User: A phenylalanine sits on a strand of my target, large ribosomal subunit protein bL28 from Orientia tsutsugamushi, facing a helical minibinder.

Target: MSRVCELTGVSVQSGHNVSHSQRKTKRKFLPNLQNVSLFSDSLKKAFKFKVVARAMRTLDKVGGLDCYLLSASDKTLSKSAIEVKKIIKNNESKS

Starting binder: LDEDEREVIRLIRGLEREGERFERGEISADEFDRILARYYMATYKTLQRIVDKFGDEIAYAYYRLWKKVRRRFRRALDEVMRRERRRRQ

Here is the predicted structure of the unmutated complex.
């Protein structure tokens, strides 16, 4: 049960023991990990990841899932993201 | 059409409408940046459901349409933000 963004390594923490203020802050939407399908243009396949909204902006800026995975450090990626990165690398060497 | 397919089409058309209003100067860059963020998350969640129901090939067709619209208006937003930064200097 990981509370870490699979693409950026950012954790969604419970915060600073917020039990005392929890009722007052529930009027606002809290950022959460969201399950999304992201597409590899080279593989023409979708892959599921849990991500924060900020990761989606980063993906858009760098040009998509393929570009992001190829440039990212394996230290920030989940095991499933590293597996997809490897598949993309193998596909590129074949064409 | 399935309800998720209608939803992704609605999101694509909605972003086109808001993006054109942005290009006409009817929406500020800051407001449009927020609109883009909402559309990104909503669209990829909807695409998840389409993948689950119909598979990658059908979902990819919607993804390609979404990608084209997204890239157009991301470029437009980035250009405006660069010009606004210059004018403030």
């Amino acid at each position: 049960m990981s509370r870490v963004c699979e693409l950026t390594g950012v954790s969604v923490q419970s915060g600073h023991n917020v039990s005392h203020s929890q009722r007052k802050t529930k009027r606002k939407f809290l950022p959460n990990l969201q399950n999304v399908s992201l597409f590899s243009d080279s593989l023409k396949k979708a892959f599921k990841f849990k991500v924060v909204a900020r990761a989606m902006r980063t993906l858009d800026k760098v040009g998509g899932l393929d570009c992001y995975l190829l440039s990212a450090s394996d230290k920030t990626l989940s095991k499933s993201a590293i597996e997809v990165k490897k598949i993309i690398k193998n596909n590129e060497s074949k064409s | 059409l399935d309800e998720d397919e209608r939803e992704v089409i609605r999101l694509i058309r909605g972003l086109e409408r808001e993006g054109e209003r942005f290009e006409r100067g009817e929406i500020s860059a800051d407001e449009f940046d927020r609109i883009l963020a909402r559309y990104y998350m909503a669209t990829y969640k909807t695409l998840q459901r389409i993948v689950d129901k119909f598979g990658d090939e059908i979902a990819y067709a919607y993804y390609r349409l979404w990608k084209k619209v997204r890239r157009r208006f991301r470029r437009a937003l980035d250009e405006v933000m660069r010009r606004e930064r210059r004018r403030r200097q």

How do they meet?

Model: The binder's second and third helices lie against target strands carrying Val36, Ser37 and Phe39, and a target helix carrying Met56, Arg57 and Asp60. All structures and outcomes here are computed predictions, not measurements.

User: True or false: with Tyr60Phe, the binder binds less well than the starting design.

Model: False; predicted binding is about equal, so the start remains the running best. This third-helix ring loses its hydrogen bond to target Asp41 but still rests against target Phe39 and Lys44, suggesting the hydroxyl is dispensable.

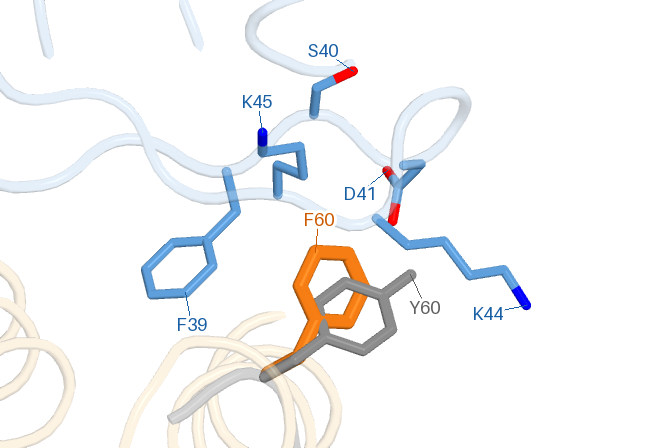
Tyr60Phe, old side chain gray and new orange, with target residues including Phe39, Asp41 and Lys44 in blue. Throughout, dashed lines are the polar contacts of just the one model drawn; only those that persist from model to model count as bonds in the text.

User: Would Asp52Leu be preferred over the running best?

Model: No, neither is predicted to bind better. The second helix gives up a salt bridge to target Lys48, apparently an expendable one, and leucine finds no lasting partner.

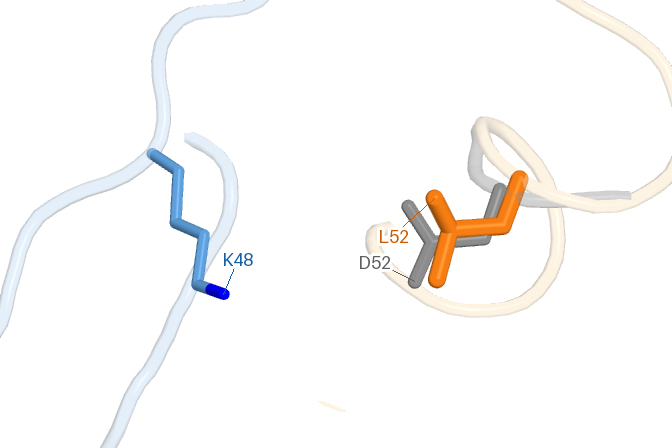
Asp52Leu beside target Lys48.

User: Does Gln48Gly make the binder stick better?

Model: Yes, it improves predicted binding and joins the running best. Glutamine on the second helix lies against target Val36, Ser37 and Lys48 and hydrogen-bonds to the Ser37 backbone. Glycine only grazes Ser37, but binder Tyr44 gains a backbone-to-backbone hydrogen bond with that residue. Removing the side chain may let the helix approach the strand.

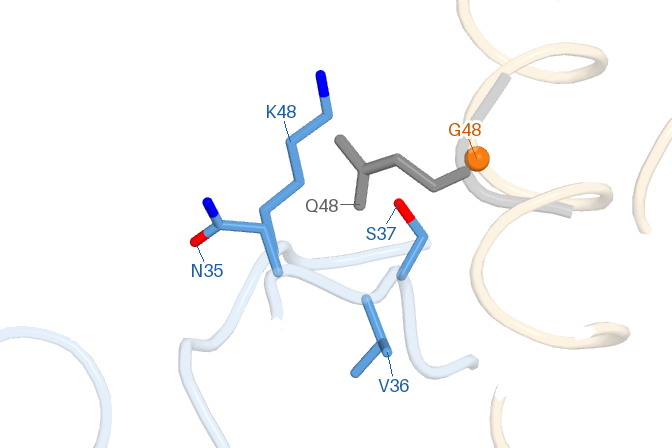
Gln48Gly with target Val36, Ser37 and Lys48.

User: Any binding benefit from Tyr60Gln?

Model: None; it is a predicted liability, so tyrosine stays. Both residues contact target Phe39 and Lys44, so the contacts alone don't explain the drop.

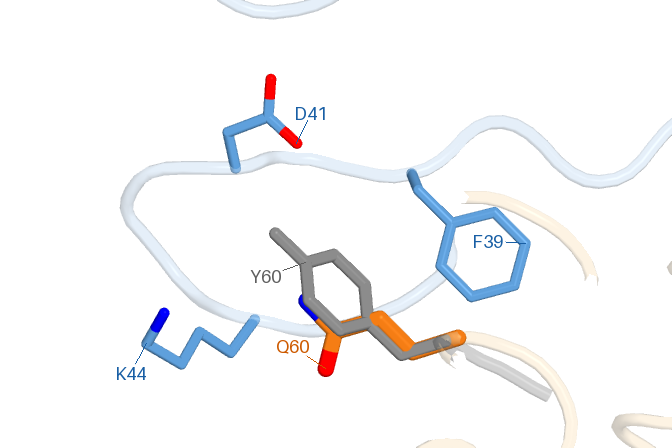
Tyr60Gln with target Phe39, Asp41 and Lys44.

User: Does Lys45Met make the binder stickier?

Model: No, it is modelled as about equally sticky and is not kept. On the second helix, a hydrogen bond to target Gln34 gives way to packing against it, seemingly an even trade.

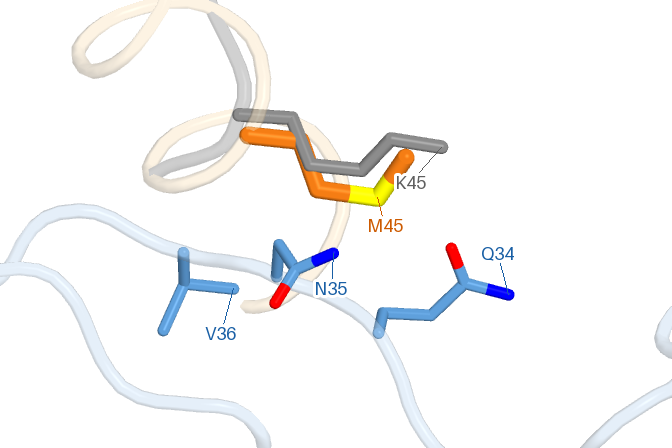
Lys45Met near target Gln34, Asn35 and Val36.

User: True or false: Val51Pro with Arg70Lys weakens binding.

Model: True, predicted binding falls, and both are dropped. Valine nestles against target Phe39 and Ala46, which proline hardly reaches, while lysine on the third helix preserves the salt bridge to target Asp60. Proline may disturb the second helix, but this candidate cannot separate the substitutions.

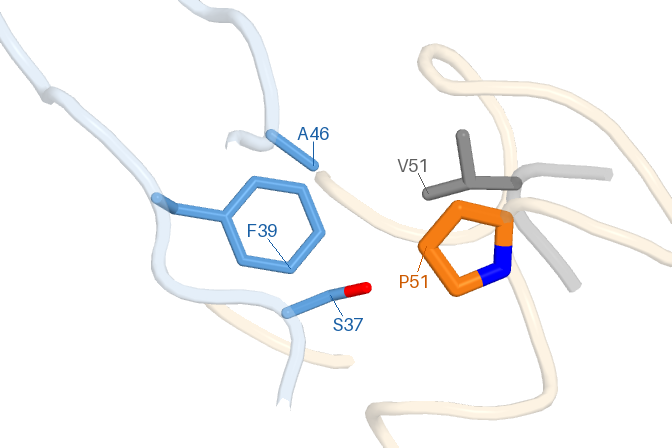
Val51Pro with target Ser37, Phe39 and Ala46.

User: Would Asp33Glu be preferred for engaging the target?

Model: No, the prediction is a tie, so aspartate stays. The longer second-helix side chain pairs with target Lys61 as well as Arg57, without evident benefit.

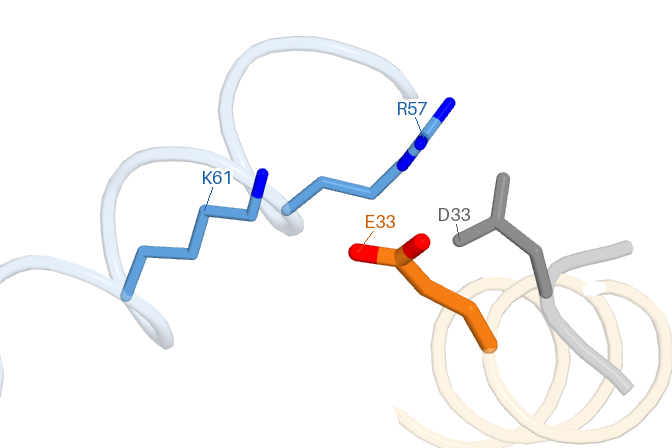
Asp33Glu with target Arg57 and Lys61.

User: Does Ile58Arg improve the binder's hold?

Model: No, computed binding stays roughly where it is, and isoleucine remains. Neither side chain at this third-helix position makes sustained contact with the target.

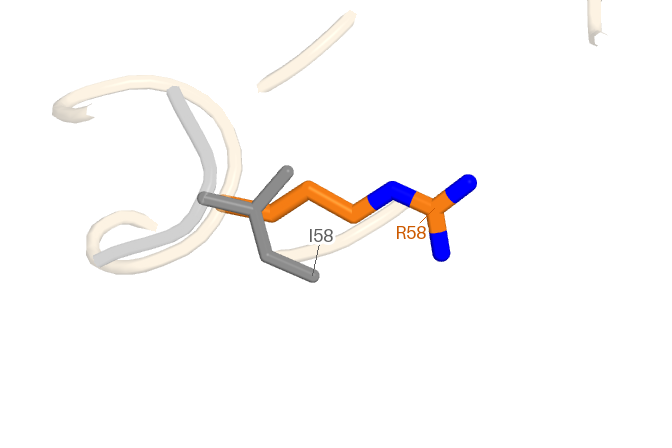
Ile58Arg, with no target residue near enough to draw.

User: Any benefit from Lys67Ser?

Model: No predicted benefit or harm, so it is not adopted. Serine loses the third helix's salt bridge to Asp41 in a target loop, which suggests that pairing contributes little here.

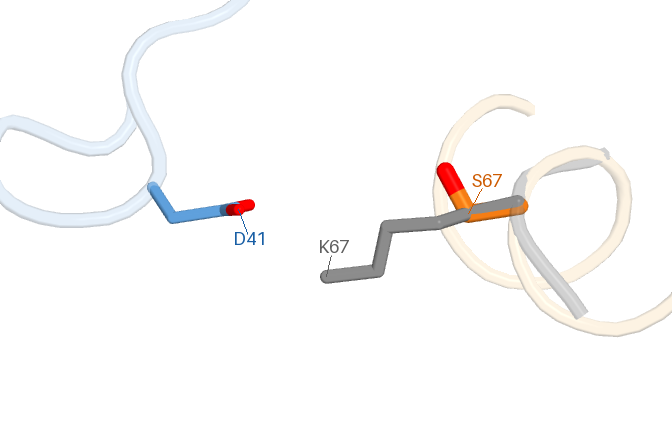
Lys67Ser beside target Asp41.

User: Is the binder stickier with Tyr44Ala?

Model: Yes, far stickier in the prediction, and this becomes the running best. Tyrosine on the second helix contacts target Val36, Leu38 and Met56; alanine keeps just Val36 and the backbone hydrogen bond to target Ser37. Among other shifts, binder Asp56 bonds to the backbone of target Ala46, and binder Tyr40 reaches target Leu59 while losing its hydrogen bond to target Asp60. The bulky ring plausibly props the surfaces apart despite its contacts.

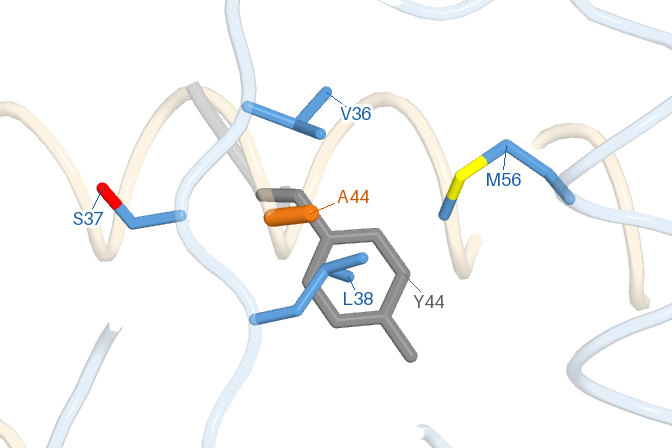
Tyr44Ala with target Val36, Ser37, Leu38 and Met56.

User: True or false: on this running best, Tyr60Phe costs binding.

Model: False; it is expected to bind just as well, and tyrosine stays. Either ring lies against target Phe39 and Lys44, again suggesting little need for the hydroxyl.

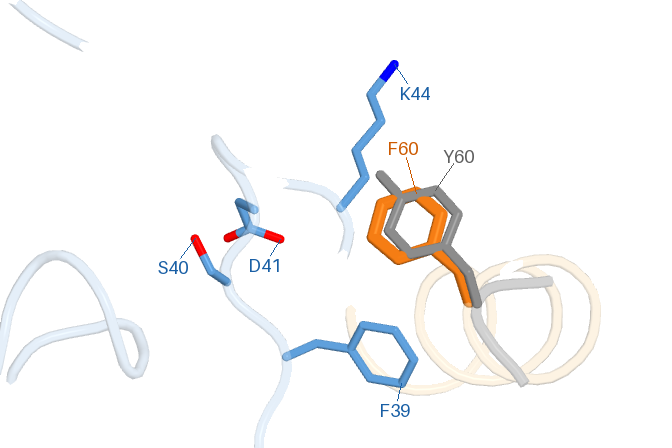
Tyr60Phe with target Phe39, Ser40, Asp41 and Lys44.

User: Would the Ala44Gln candidate be preferred?

Model: No, the running best is predicted to bind far better. Glutamine reaches target Leu38 and Met56 but loses target Val36 and the backbone bond to Ser37. Binder Asp56 also loses its bond to target Ala46, consistent with added bulk pushing the chains apart.

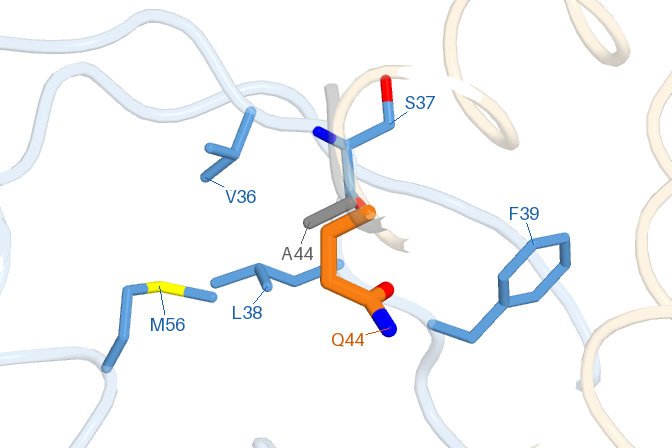
Ala44Gln with target Val36, Ser37, Leu38 and Met56.

User: Does Tyr60Arg help the binder stick?

Model: No, predicted binding hardly moves, so it is set aside. Arginine retains contact with target Phe39 and Lys44, despite the latter's like charge. Its long chain and flat end may replace a ring better than the smaller glutamine does, though those candidates have different backgrounds.

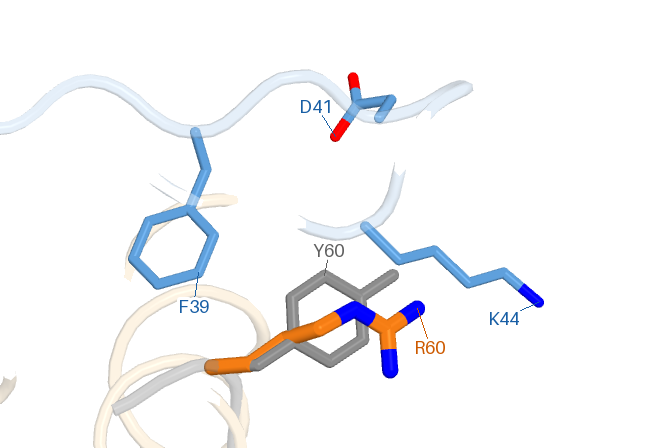
Tyr60Arg with target Phe39, Asp41 and Lys44.

User: Any gain from Gly48Tyr with Tyr63Val?

Model: None; the pair is a predicted liability and is dropped. The new tyrosine presses on target Asn35, Val36 and Lys48, where glycine leaves room. On the third helix, valine keeps target Phe39 but loses tyrosine's packing and hydrogen bond with target Asp41. Crowding, lost contacts or both could be responsible.

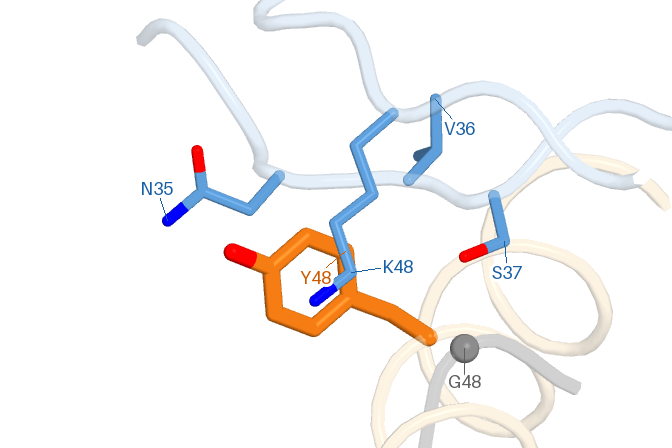
Gly48Tyr with target Asn35, Val36, Ser37 and Lys48.

User: Do Leu36Ile and Lys67Ile together make it stickier?

Model: No, about equally sticky as modelled, and neither is kept. Binder Ile36 on the second helix meets target Asp60 more fully than leucine, while binder Ile67 forfeits the salt bridge to target Asp41. The bond from binder Asp56 to target Ala46 also disappears.

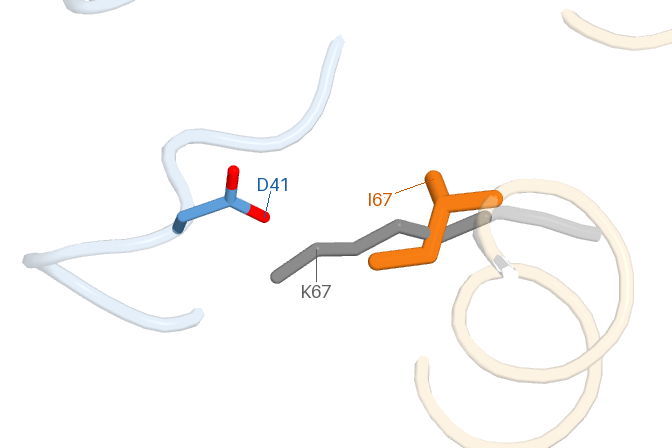
Lys67Ile beside target Asp41.

User: True or false: with Arg70Met and Arg74Glu, binding falls below the running best.

Model: True, it is predicted to bind less well, so both arginines stay. Each bridges from the third helix to target Asp60. Methionine keeps only the packing, and glutamate pairs with target Arg57 but brings negative charge near Asp60. Binder Tyr63 also loses hold of target Asp41. Poorer charge matching is a likely cause, though neither substitution is isolated.

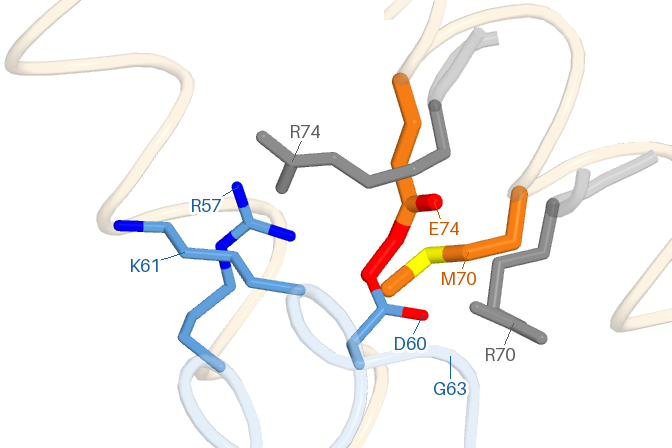
Arg70Met and Arg74Glu with target Arg57, Asp60 and Lys61.

User: Would Asp33Glu with Lys67Arg be preferred?

Model: Yes, it is predicted to bind better, and both enter the running best. Binder Glu33 rests against target Arg57, without aspartate's salt bridge or its unfavorable closeness to target Asp60. Binder Arg67 keeps the bridge to target Asp41. Meanwhile, target Asp60 gains packing from binder Leu36 and a hydrogen bond to its backbone from binder Arg70. Asp33Glu alone is neutral on an earlier background, so the credit cannot be assigned to either.

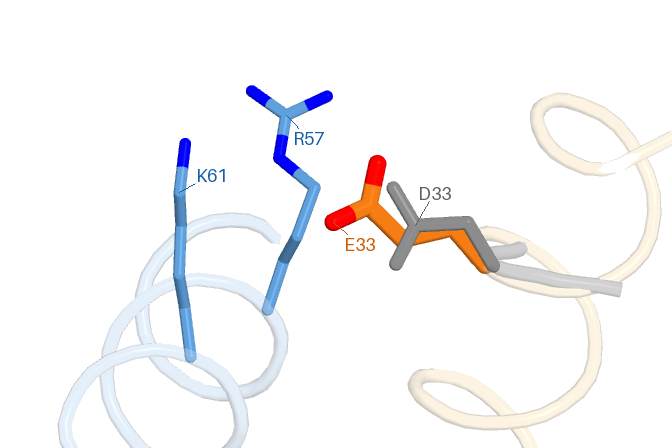
Asp33Glu near target Arg57 and Lys61.

User: Does Ala44Ile make the binder stick better?

Model: No, it makes predicted binding far worse, and alanine stays. Isoleucine contacts target Val36, Leu38 and Met56, but the backbone bond to target Ser37 disappears, as does binder Asp56's bond to target Ala46. With aromatic, polar and branched hydrophobic residues all far behind alanine, size appears to be the problem.

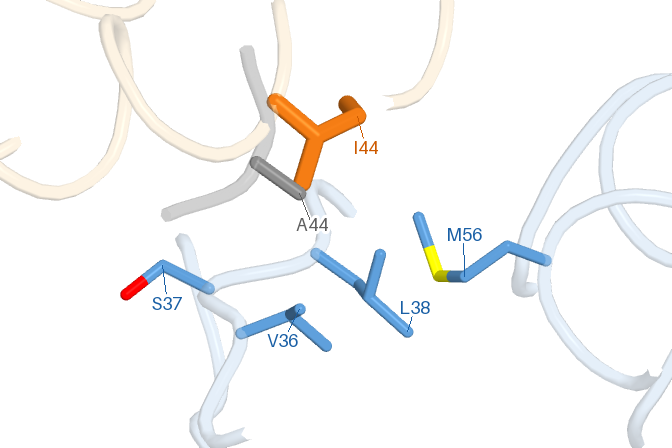
Ala44Ile with target Val36, Ser37, Leu38 and Met56.

User: Which design comes out best overall?

Model: The one carrying Asp33Glu, Tyr44Ala, Gln48Gly and Lys67Arg. It is predicted to bind far better than the start, with a confidently modelled interface.

Final binder: LDEDEREVIRLIRGLEREGERFERGEISADEFERILARYYMATAKTLGRIVDKFGDEIAYAYYRLWRKVRRRFRRALDEVMRRERRRRQ

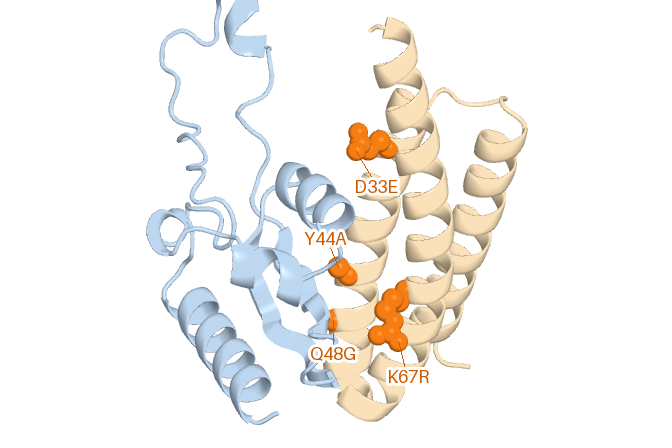
The final complex, target pale blue and binder pale orange, with side chains that differ from the start as orange spheres.

User: What does this target want from a binder?

Model: The predictions favor small residues facing the target strand at Val36 and Ser37: alanine at binder position 44 above all, and glycine at 48, apparently allowing the backbones to meet. Larger side chains pack on either side, with binder Tyr40 and Met41 against target Met56, and binder Val51, Tyr60 and Tyr63 joining Ala59 around target Phe39. Binder position 60 also tolerates phenylalanine or arginine.

Among charges, they favor binder Arg70 and Arg74 beside target Asp60, and binder Glu33 and Arg67 as a pair. The polar contacts of binder positions 45, 52 and 67 each look dispensable. They disfavor bulk at binder position 44, glutamine at 60, and the combinations Val51Pro with Arg70Lys, Gly48Tyr with Tyr63Val, and Arg70Met with Arg74Glu.